An arginine sits on a loop at one end of this binding site, just past a strand whose backbone is open to pairing. Beside the strand, a helix offers a methionine and a leucine among charged neighbours. The target is a serine hydrolase family protein from the Parcubacteria group, possibly a single domain of it, and the binder is a 68-residue minibinder. All structures and outcomes here come from computation, not from experiment.

Target sequence: MIKRVFLIHGWGGKPDNHWFPWLSWELKSRGFDVYALTMPHADAPKVSEWVVTIKDAVGRPDKETFFVGHSLGCIAVVRYIEQLQKTARVGGCVFVAGFLSDLGIPEVEDFVNTPLDVGKAKSHCPKFVTIFSDNDSYISMEKSLEFQKALGAKAILERGKGHFSKKEGVDALPSVFRSIIEMSE

Starting binder: SSIFNLDENIKDVDEVELNPDNDDEEAIKKFLLIYAKQKGLSFEDKEDLEKIEKFYKLLVEVVESIKQ

Backbone model:
Amino acid sequence: MIKRVFLIHGWGGKPDNHWFPWLSWELKSRGFDVYALTMPHADAPKVSEWVVTIKDAVGRPDKETFFVGHSLGCIAVVRYIEQLQKTARVGGCVFVAGFLSDLGIPEVEDFVNTPLDVGKAKSHCPKFVTIFSDNDSYISMEKSLEFQKALGAKAILERGKGHFSKKEGVDALPSVFRSIIEMSE
Amino acid sequence: SSIFNLDENIKDVDEVELNPDNDDEEAIKKFLLIYAKQKGLSFEDKEDLEKIEKFYKLLVEVVESIKQ
């Protein structure tokens, strides 16, 4: 049975952002199919468009379907999971620099202005891991922990990683790789 | 003196986990020290302690959420 991992970038992003190419290479070497998606209108994102893009790319999800999100991509995956049919299941999610509240940024409001349905998200996805840094200039440690608490996720704090961008020196992220391996086994 | 020792240990650790398999008290302590250092807070300052205590309460809630 082939394990699939979908990578969802953040606001203004691209499928080859940051550590996505490194992660794709590492997971493919372990026998995963890896899909780094191009989200529509990344500079002016709309939650409905991003959810449809994820839905179309995934097709029929199952317990061997995994997700990795970065920043806005994290909540986009949650919104995709919330709309799954009652019996649909996914294997797990790893969310890097995720959040669930507006950051005073109009472009992200569309994704967070509806309360998270935690019970529904958990009914479709048994495993959540959140990864965040102590010095992210967009997302405070408090907001990162609020996202984690809402999902009942395992937390990994990475020191000195900023917003986990390539320009901040983050072009590999072993904690994401390790988390996918552990949750898929 | 224990704070200085913990600062050395935290500086050597790239990541800290909150999960069912970890010692919750040790992980919470590391998170608090990293938070206080990042925010420039002193455990000896009354107003700073109030901020640290608020963050501690959030960490306890997080630990409880992962144990469901």

The binder lays a short strand against the target's Ala155 to Arg159, while its second and third helices cover the neighbouring surface around the target's Met141 and Leu145. Each design mutates the current lead, initially the starting binder, and its mutations carry forward only if it takes the lead.

We begin with isoleucine 34 to methionine and leucine 58 to phenylalanine. Ile34, in the binder's second helix, rests on the target's Asp134, Leu157 and Arg159; Leu58, in the third, rests on the target's Glu142 and Leu145. The variant is predicted to be much the weaker binder. Met34 keeps the same partners, while Phe58 trades Glu142 for Glu146 and the binder's Phe55 loses the target's Met141. The ring may crowd the helix, though either mutation could be responsible.

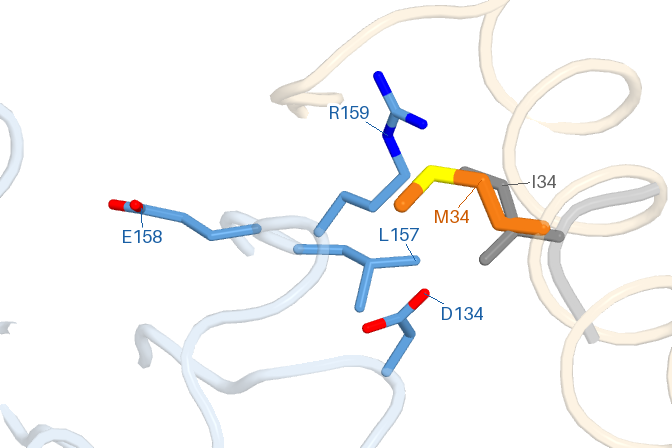
Isoleucine 34 to methionine near the target's Asp134, Leu157 and Arg159, with the old side chain gray, the new one orange and target residues blue. Only one of the repeated predictions is pictured each time, with dashes for its possible hydrogen bonds; a bond that most other predictions lack is treated as absent in the text.

Leucine 58 to isoleucine, alone, reshapes that same contact with Glu142 and Leu145. Swapped into the current lead, it leaves predicted binding about the same. Ile58 loses Glu142 but keeps Leu145, so a similarly sized hydrophobic side chain seems to suffice.

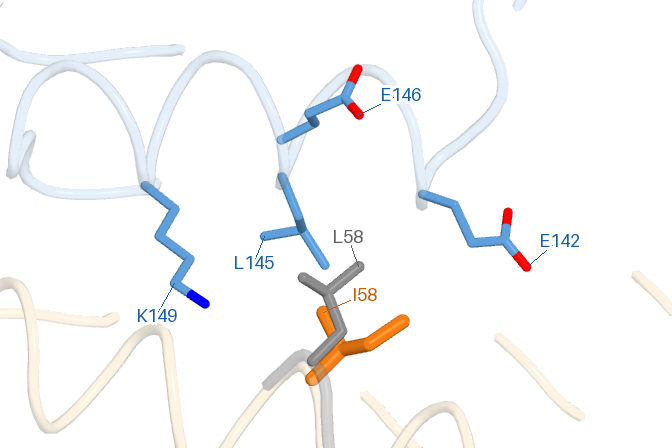
Leucine 58 to isoleucine beside the target's Glu142 and Leu145.

Next come asparagine 9 to alanine and phenylalanine 31 to asparagine. Asn9, in the first helix, has no lasting target contact, whereas Phe31, in the second, lies against the target's Phe132 and Leu157. This design is expected to fall far short of the current lead, and no reliable bound arrangement emerges. A small polar amide facing two greasy residues is the likelier culprit.

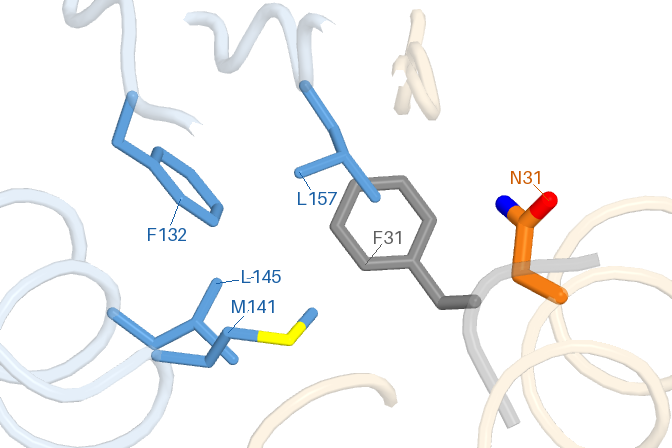
Phenylalanine 31 to asparagine, overlaid on the earlier design's pose, near the target's Phe132 and Leu157.

Aspartate 12 to asparagine and aspartate 14 to threonine alter the loop before the binder's strand. Asp12 only grazes the target's Arg159, and Asp14 hydrogen-bonds to it, backbone to backbone. The result is likely a better binder, and it becomes the current lead. Thr14 keeps the backbone bond, and Asn12 has no steady partner. The contacts do not clearly explain the gain, although shedding two charges may ease repulsion within this acidic stretch.

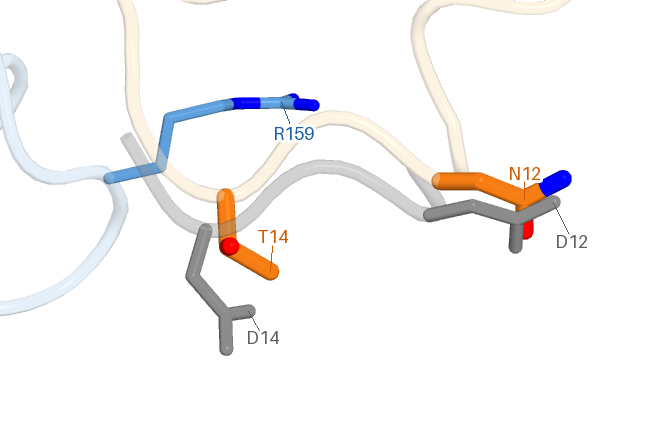
Aspartate 14 to threonine and aspartate 12 to asparagine beside the target's Arg159.

Glutamate 15 to glycine removes a strand side chain that leans on the target's Ile156 and forms a salt bridge with Arg178, while sitting near the like-charged Glu158. The modelled result is a looser binder than the current lead. Gly15 merely brushes Leu157, Glu158 and Arg159. Lost packing on Ile156 and a floppier strand are both plausible costs.

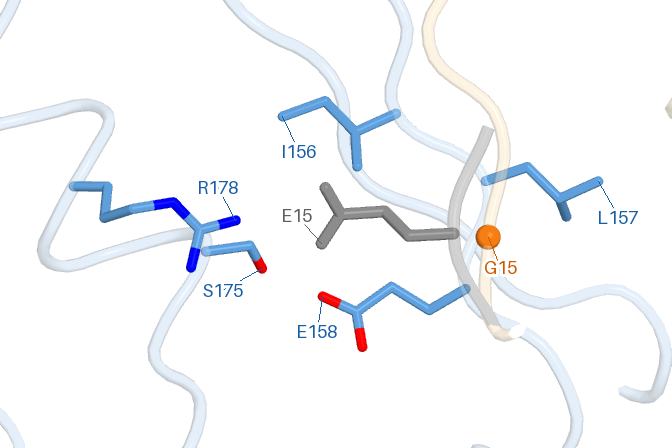
Glutamate 15 to glycine opposite the target's Ile156, Glu158 and Arg178.

Isoleucine 34 to threonine and tyrosine 35 to phenylalanine change neighbours in the second helix. Ile34 covers Asp134, Leu157 and Arg159, while Tyr35 lies on the target's Met141 and Glu142 and hydrogen-bonds to the latter. Built from the current lead, this variant is predicted to be far weaker, with no dependable placement on the target. Threonine offers less hydrophobic surface and phenylalanine lacks the hydroxyl; either loss could matter.

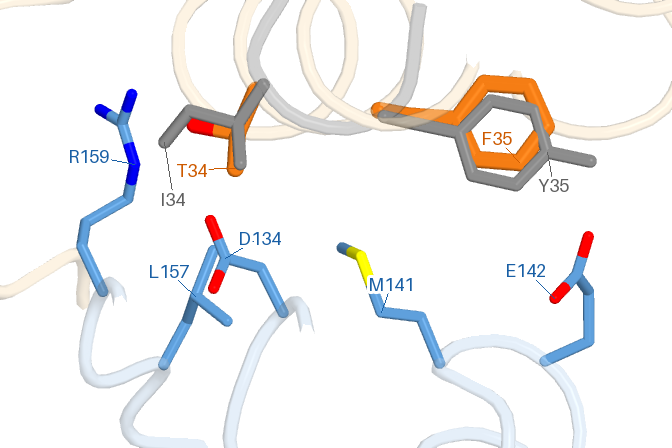
Isoleucine 34 to threonine and tyrosine 35 to phenylalanine near the target's Asp134, Met141, Glu142 and Leu157.

Glutamate 17 to leucine comes with glutamate 47 to aspartate. Glu17, on the strand, touches the target's Ile156; Glu47, in the third helix, makes no steady contact. Together they sharply impair predicted binding. Leu17 still touches Ile156 and Asp47 still has no partner. Glu17 formed salt bridges with the target's Lys154 and Arg178 in the starting model, so its charge may count even when those bridges are not evident.

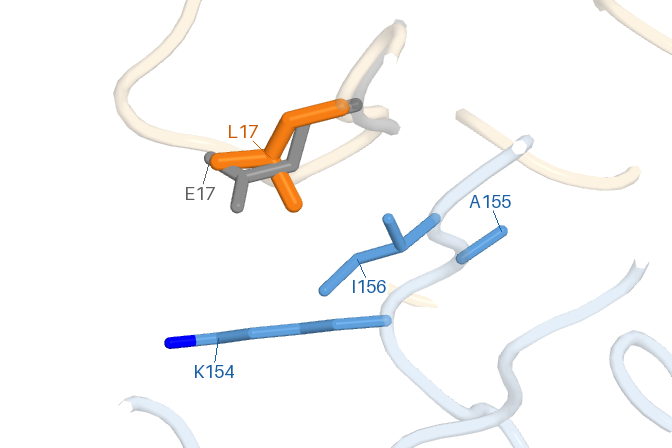
Glutamate 17 to leucine beside the target's Lys154 and Ile156.

Leucine 58 to asparagine and valine 62 to isoleucine both sit in the third helix. Leu58 meets Glu142 and Leu145, and Val62 meets the target's Leu145, Gln148 and Lys149. The variant is expected to bind less well than the current lead. Asn58 hardly reaches the target, Ile62 loses Gln148, and the binder's Phe55 and Leu59 also shed contacts. The hydrophobic cover around Leu145 appears to loosen.

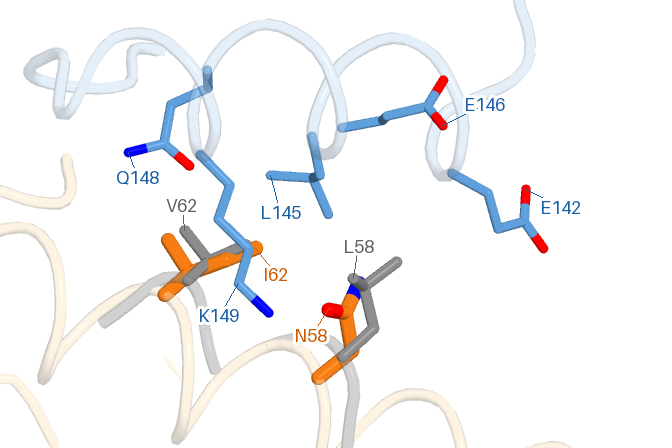
Valine 62 to isoleucine and leucine 58 to asparagine around the target's Leu145, Gln148 and Lys149.

Now take leucine 18 to isoleucine with phenylalanine 31 to histidine. Leu18 pairs its backbone with the target's Ala155 at the strand's end, and Phe31 covers Phe132 and Leu157. This is likely a much poorer binder, and its docking is uncertain. Like asparagine, histidine brings polarity to a hydrophobic patch, though the altered branching at 18 may also hurt.

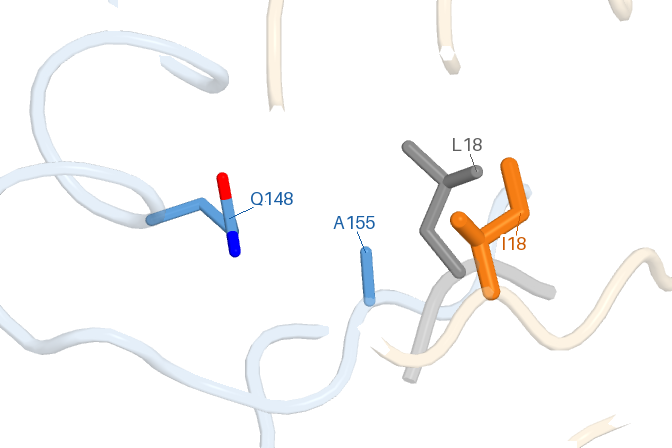
Leucine 18 to isoleucine near the target's Gln148 and Ala155.

Leucine 18 to phenylalanine and tyrosine 35 to arginine revisit the residue paired with Ala155 and the ring on Met141 and Glu142. The outcome is a far looser binder in the prediction, again without a trustworthy pose. Arginine could in principle pair with Glu142, but it may replace the ring's packing poorly, and Phe18 may be too bulky.

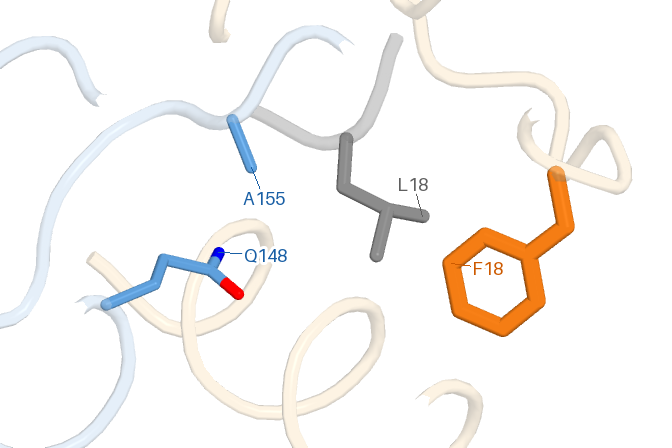
Leucine 18 to phenylalanine, overlaid on the earlier design's pose, near the target's Gln148 and Ala155.

Tyrosine 35 to leucine is paired with isoleucine 66 to tyrosine. Tyr35 holds Met141 and Glu142, while Ile66, near the binder's C terminus, skims the target's Gln148, Gly152 and Ala153. Toward the target, this variant is computed to be much weaker. Tyr66 packs along Gly152 to Lys154 and hydrogen-bonds to the backbone of Ala153 and Ala155. However, Leu35 loses Glu142, and the binder's Phe55 loses Met141 and Leu145. New contacts at the rim apparently cannot offset losses at the centre.

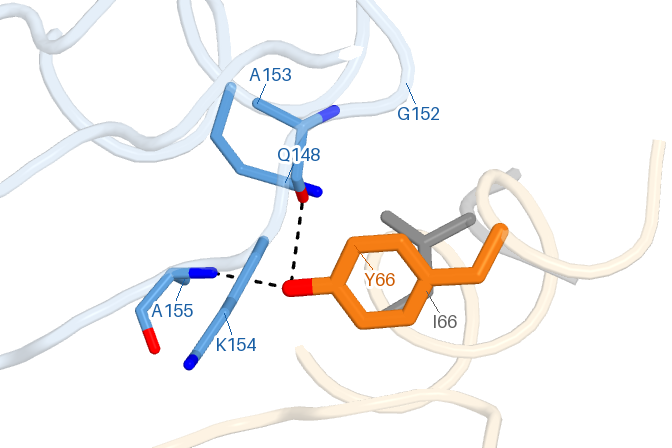
Isoleucine 66 to tyrosine beside the target's Gly152, Ala153, Lys154 and Ala155.

Glutamate 44 to aspartate shortens a binder loop residue with no regular target contact. The swap does not appreciably alter predicted binding. Asp44 also stays clear of the target and keeps the charge, which probably explains the indifference.

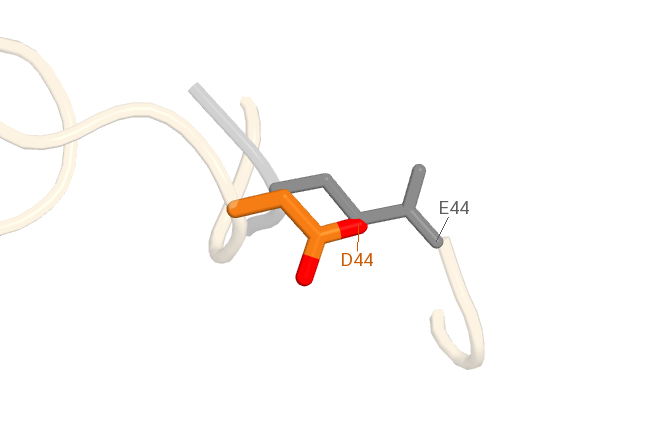
Glutamate 44 to aspartate, with no target residue close enough to draw.

Glutamate 15 to lysine arrives with glutamine 38 to asparagine. Glu15 touches Ile156 and bridges to Arg178; Gln38, in the second helix, rests on the target's Asp134 and Asn135. The variant is expected to roughly equal the current lead. Lys15 packs against Ile156 and Glu158 but faces the like-charged Arg178, and Asn38 hydrogen-bonds to Asp134. With opposite charges flanking position 15, reversal may just exchange one repulsion for another, though Asn38 could be compensating.

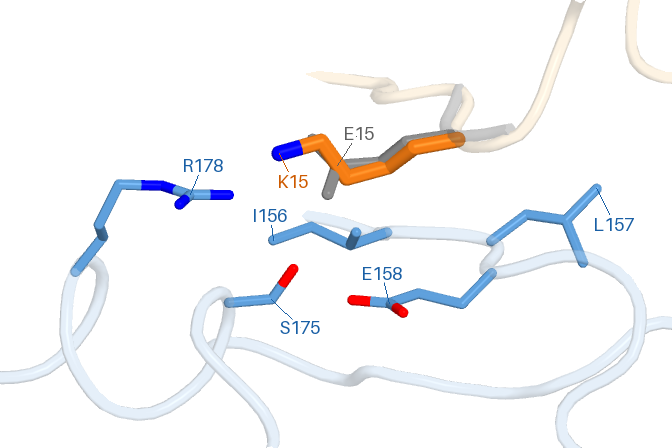
Glutamate 15 to lysine near the target's Ile156, Glu158 and Arg178.

Glutamate 15 to glutamine and leucine 18 to alanine change both ends of the strand, where Glu15 meets Ile156 and Arg178, and Leu18 pairs with Ala155. This is likely a far poorer binder than the current lead. Gln15 hydrogen-bonds to Glu158 and Arg178 but leaves Ile156. Ala18 keeps its backbone bond, yet the binder's Leu59 slips off Leu145, hinting that leucine's bulk helps seat the third helix.

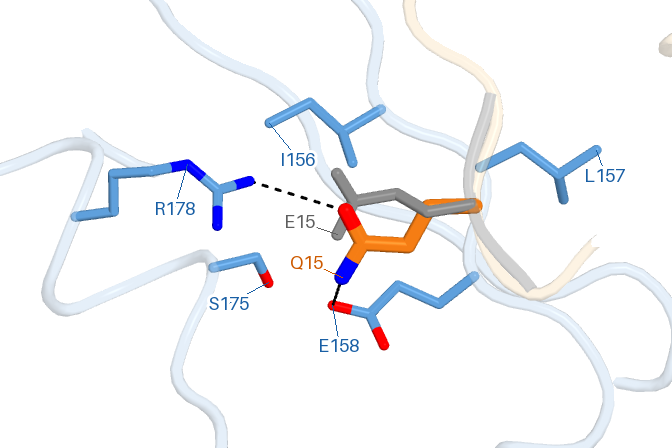
Glutamate 15 to glutamine near the target's Ile156, Glu158 and Arg178.

Phenylalanine 31 to methionine, alone, replaces the ring against Phe132 and Leu157. The resulting binder is predicted to be tighter, and it takes over as the current lead. Met31 keeps both partners, and the binder's Val16 now packs against Leu157 too. Unlike asparagine or histidine, methionine is hydrophobic, and its flexibility may let it fit more closely than the ring.

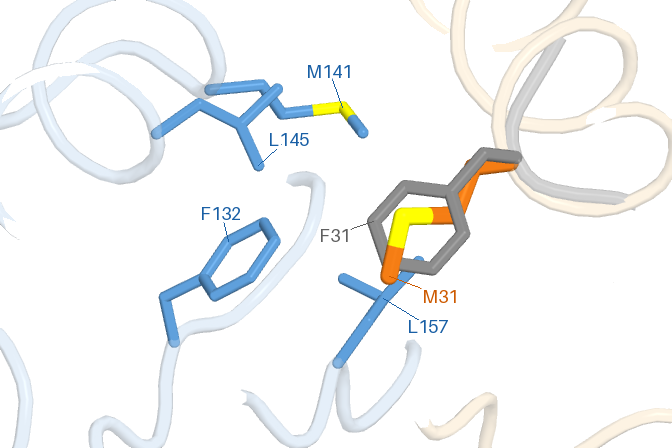
Phenylalanine 31 to methionine against the target's Phe132 and Leu157.

Asparagine 22 to threonine and aspartate 24 to asparagine sit in the loop after the strand, where neither residue steadily touches the target. This variant is modelled as the stronger binder and becomes the current lead. The new residues make no steady contact either, but the binder's Leu18 now packs on Ala155 and its Leu58 reaches Lys149. The effect seems indirect, perhaps through loop shape or reduced negative charge.

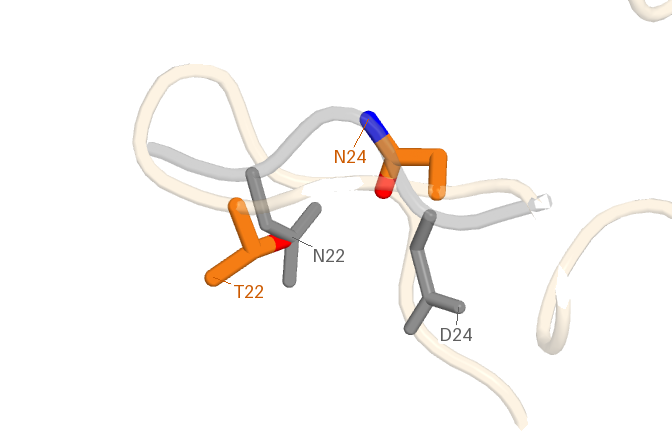
Asparagine 22 to threonine and aspartate 24 to asparagine, with no target residue close enough to draw.

Glutamate 15 to methionine comes with valine 60 to glutamate. Glu15 now touches Ile156 and Glu158 and bridges to Arg178, while Val60, in the third helix, has no steady target partner. Predicted binding is essentially unchanged, so the current lead stays. Met15 keeps the packing without the salt bridge, and Glu60 finds no partner. Every variant that held its ground with a new residue at 15 retained Ile156, suggesting that packing matters more than charge there.

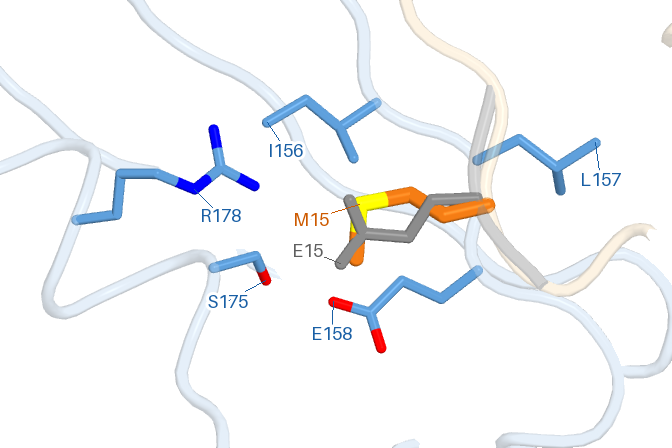
Glutamate 15 to methionine near the target's Ile156, Glu158 and Arg178.

The best design overall carries Asn12, Thr14, Thr22, Asn24 and Met31. It is predicted to bind far better than the starting binder, with a confidently modelled interface.

Final binder: SSIFNLDENIKNVTEVELNPDTDNEEAIKKMLLIYAKQKGLSFEDKEDLEKIEKFYKLLVEVVESIKQ

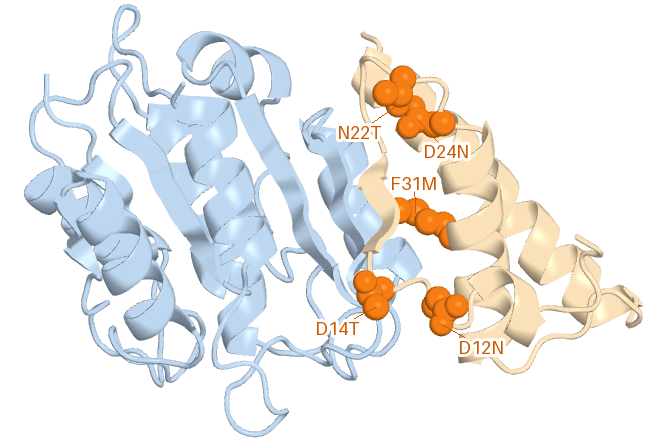
The final complex, with the target pale blue, the binder pale orange and side chains that differ from the start as orange spheres.

The predictions favor a binder whose residues 14, 16 and 18 pair backbone to backbone with the target's Arg159, Leu157 and Ala155. Along that strand, they favor a long side chain at 15 that packs on Ile156, glutamate at 17 near Lys154 and Arg178, and leucine at 18. In the helices, they favor methionine at 31 against Phe132 and Leu157, isoleucine at 34, tyrosine at 35 for Met141 and Glu142, and leucine or isoleucine at 58, joining Phe55, Leu59 and Val62 around Leu145. The loops flanking the strand seem to do better with fewer acidic residues.

The clearest thing to avoid is glycine at 15. Polar residues at 31 or 58, a ring at 58, and replacements at 17, 18, 34 or 35 also accompany weaker predicted binding, but each came with a second mutation, so those warnings are less certain.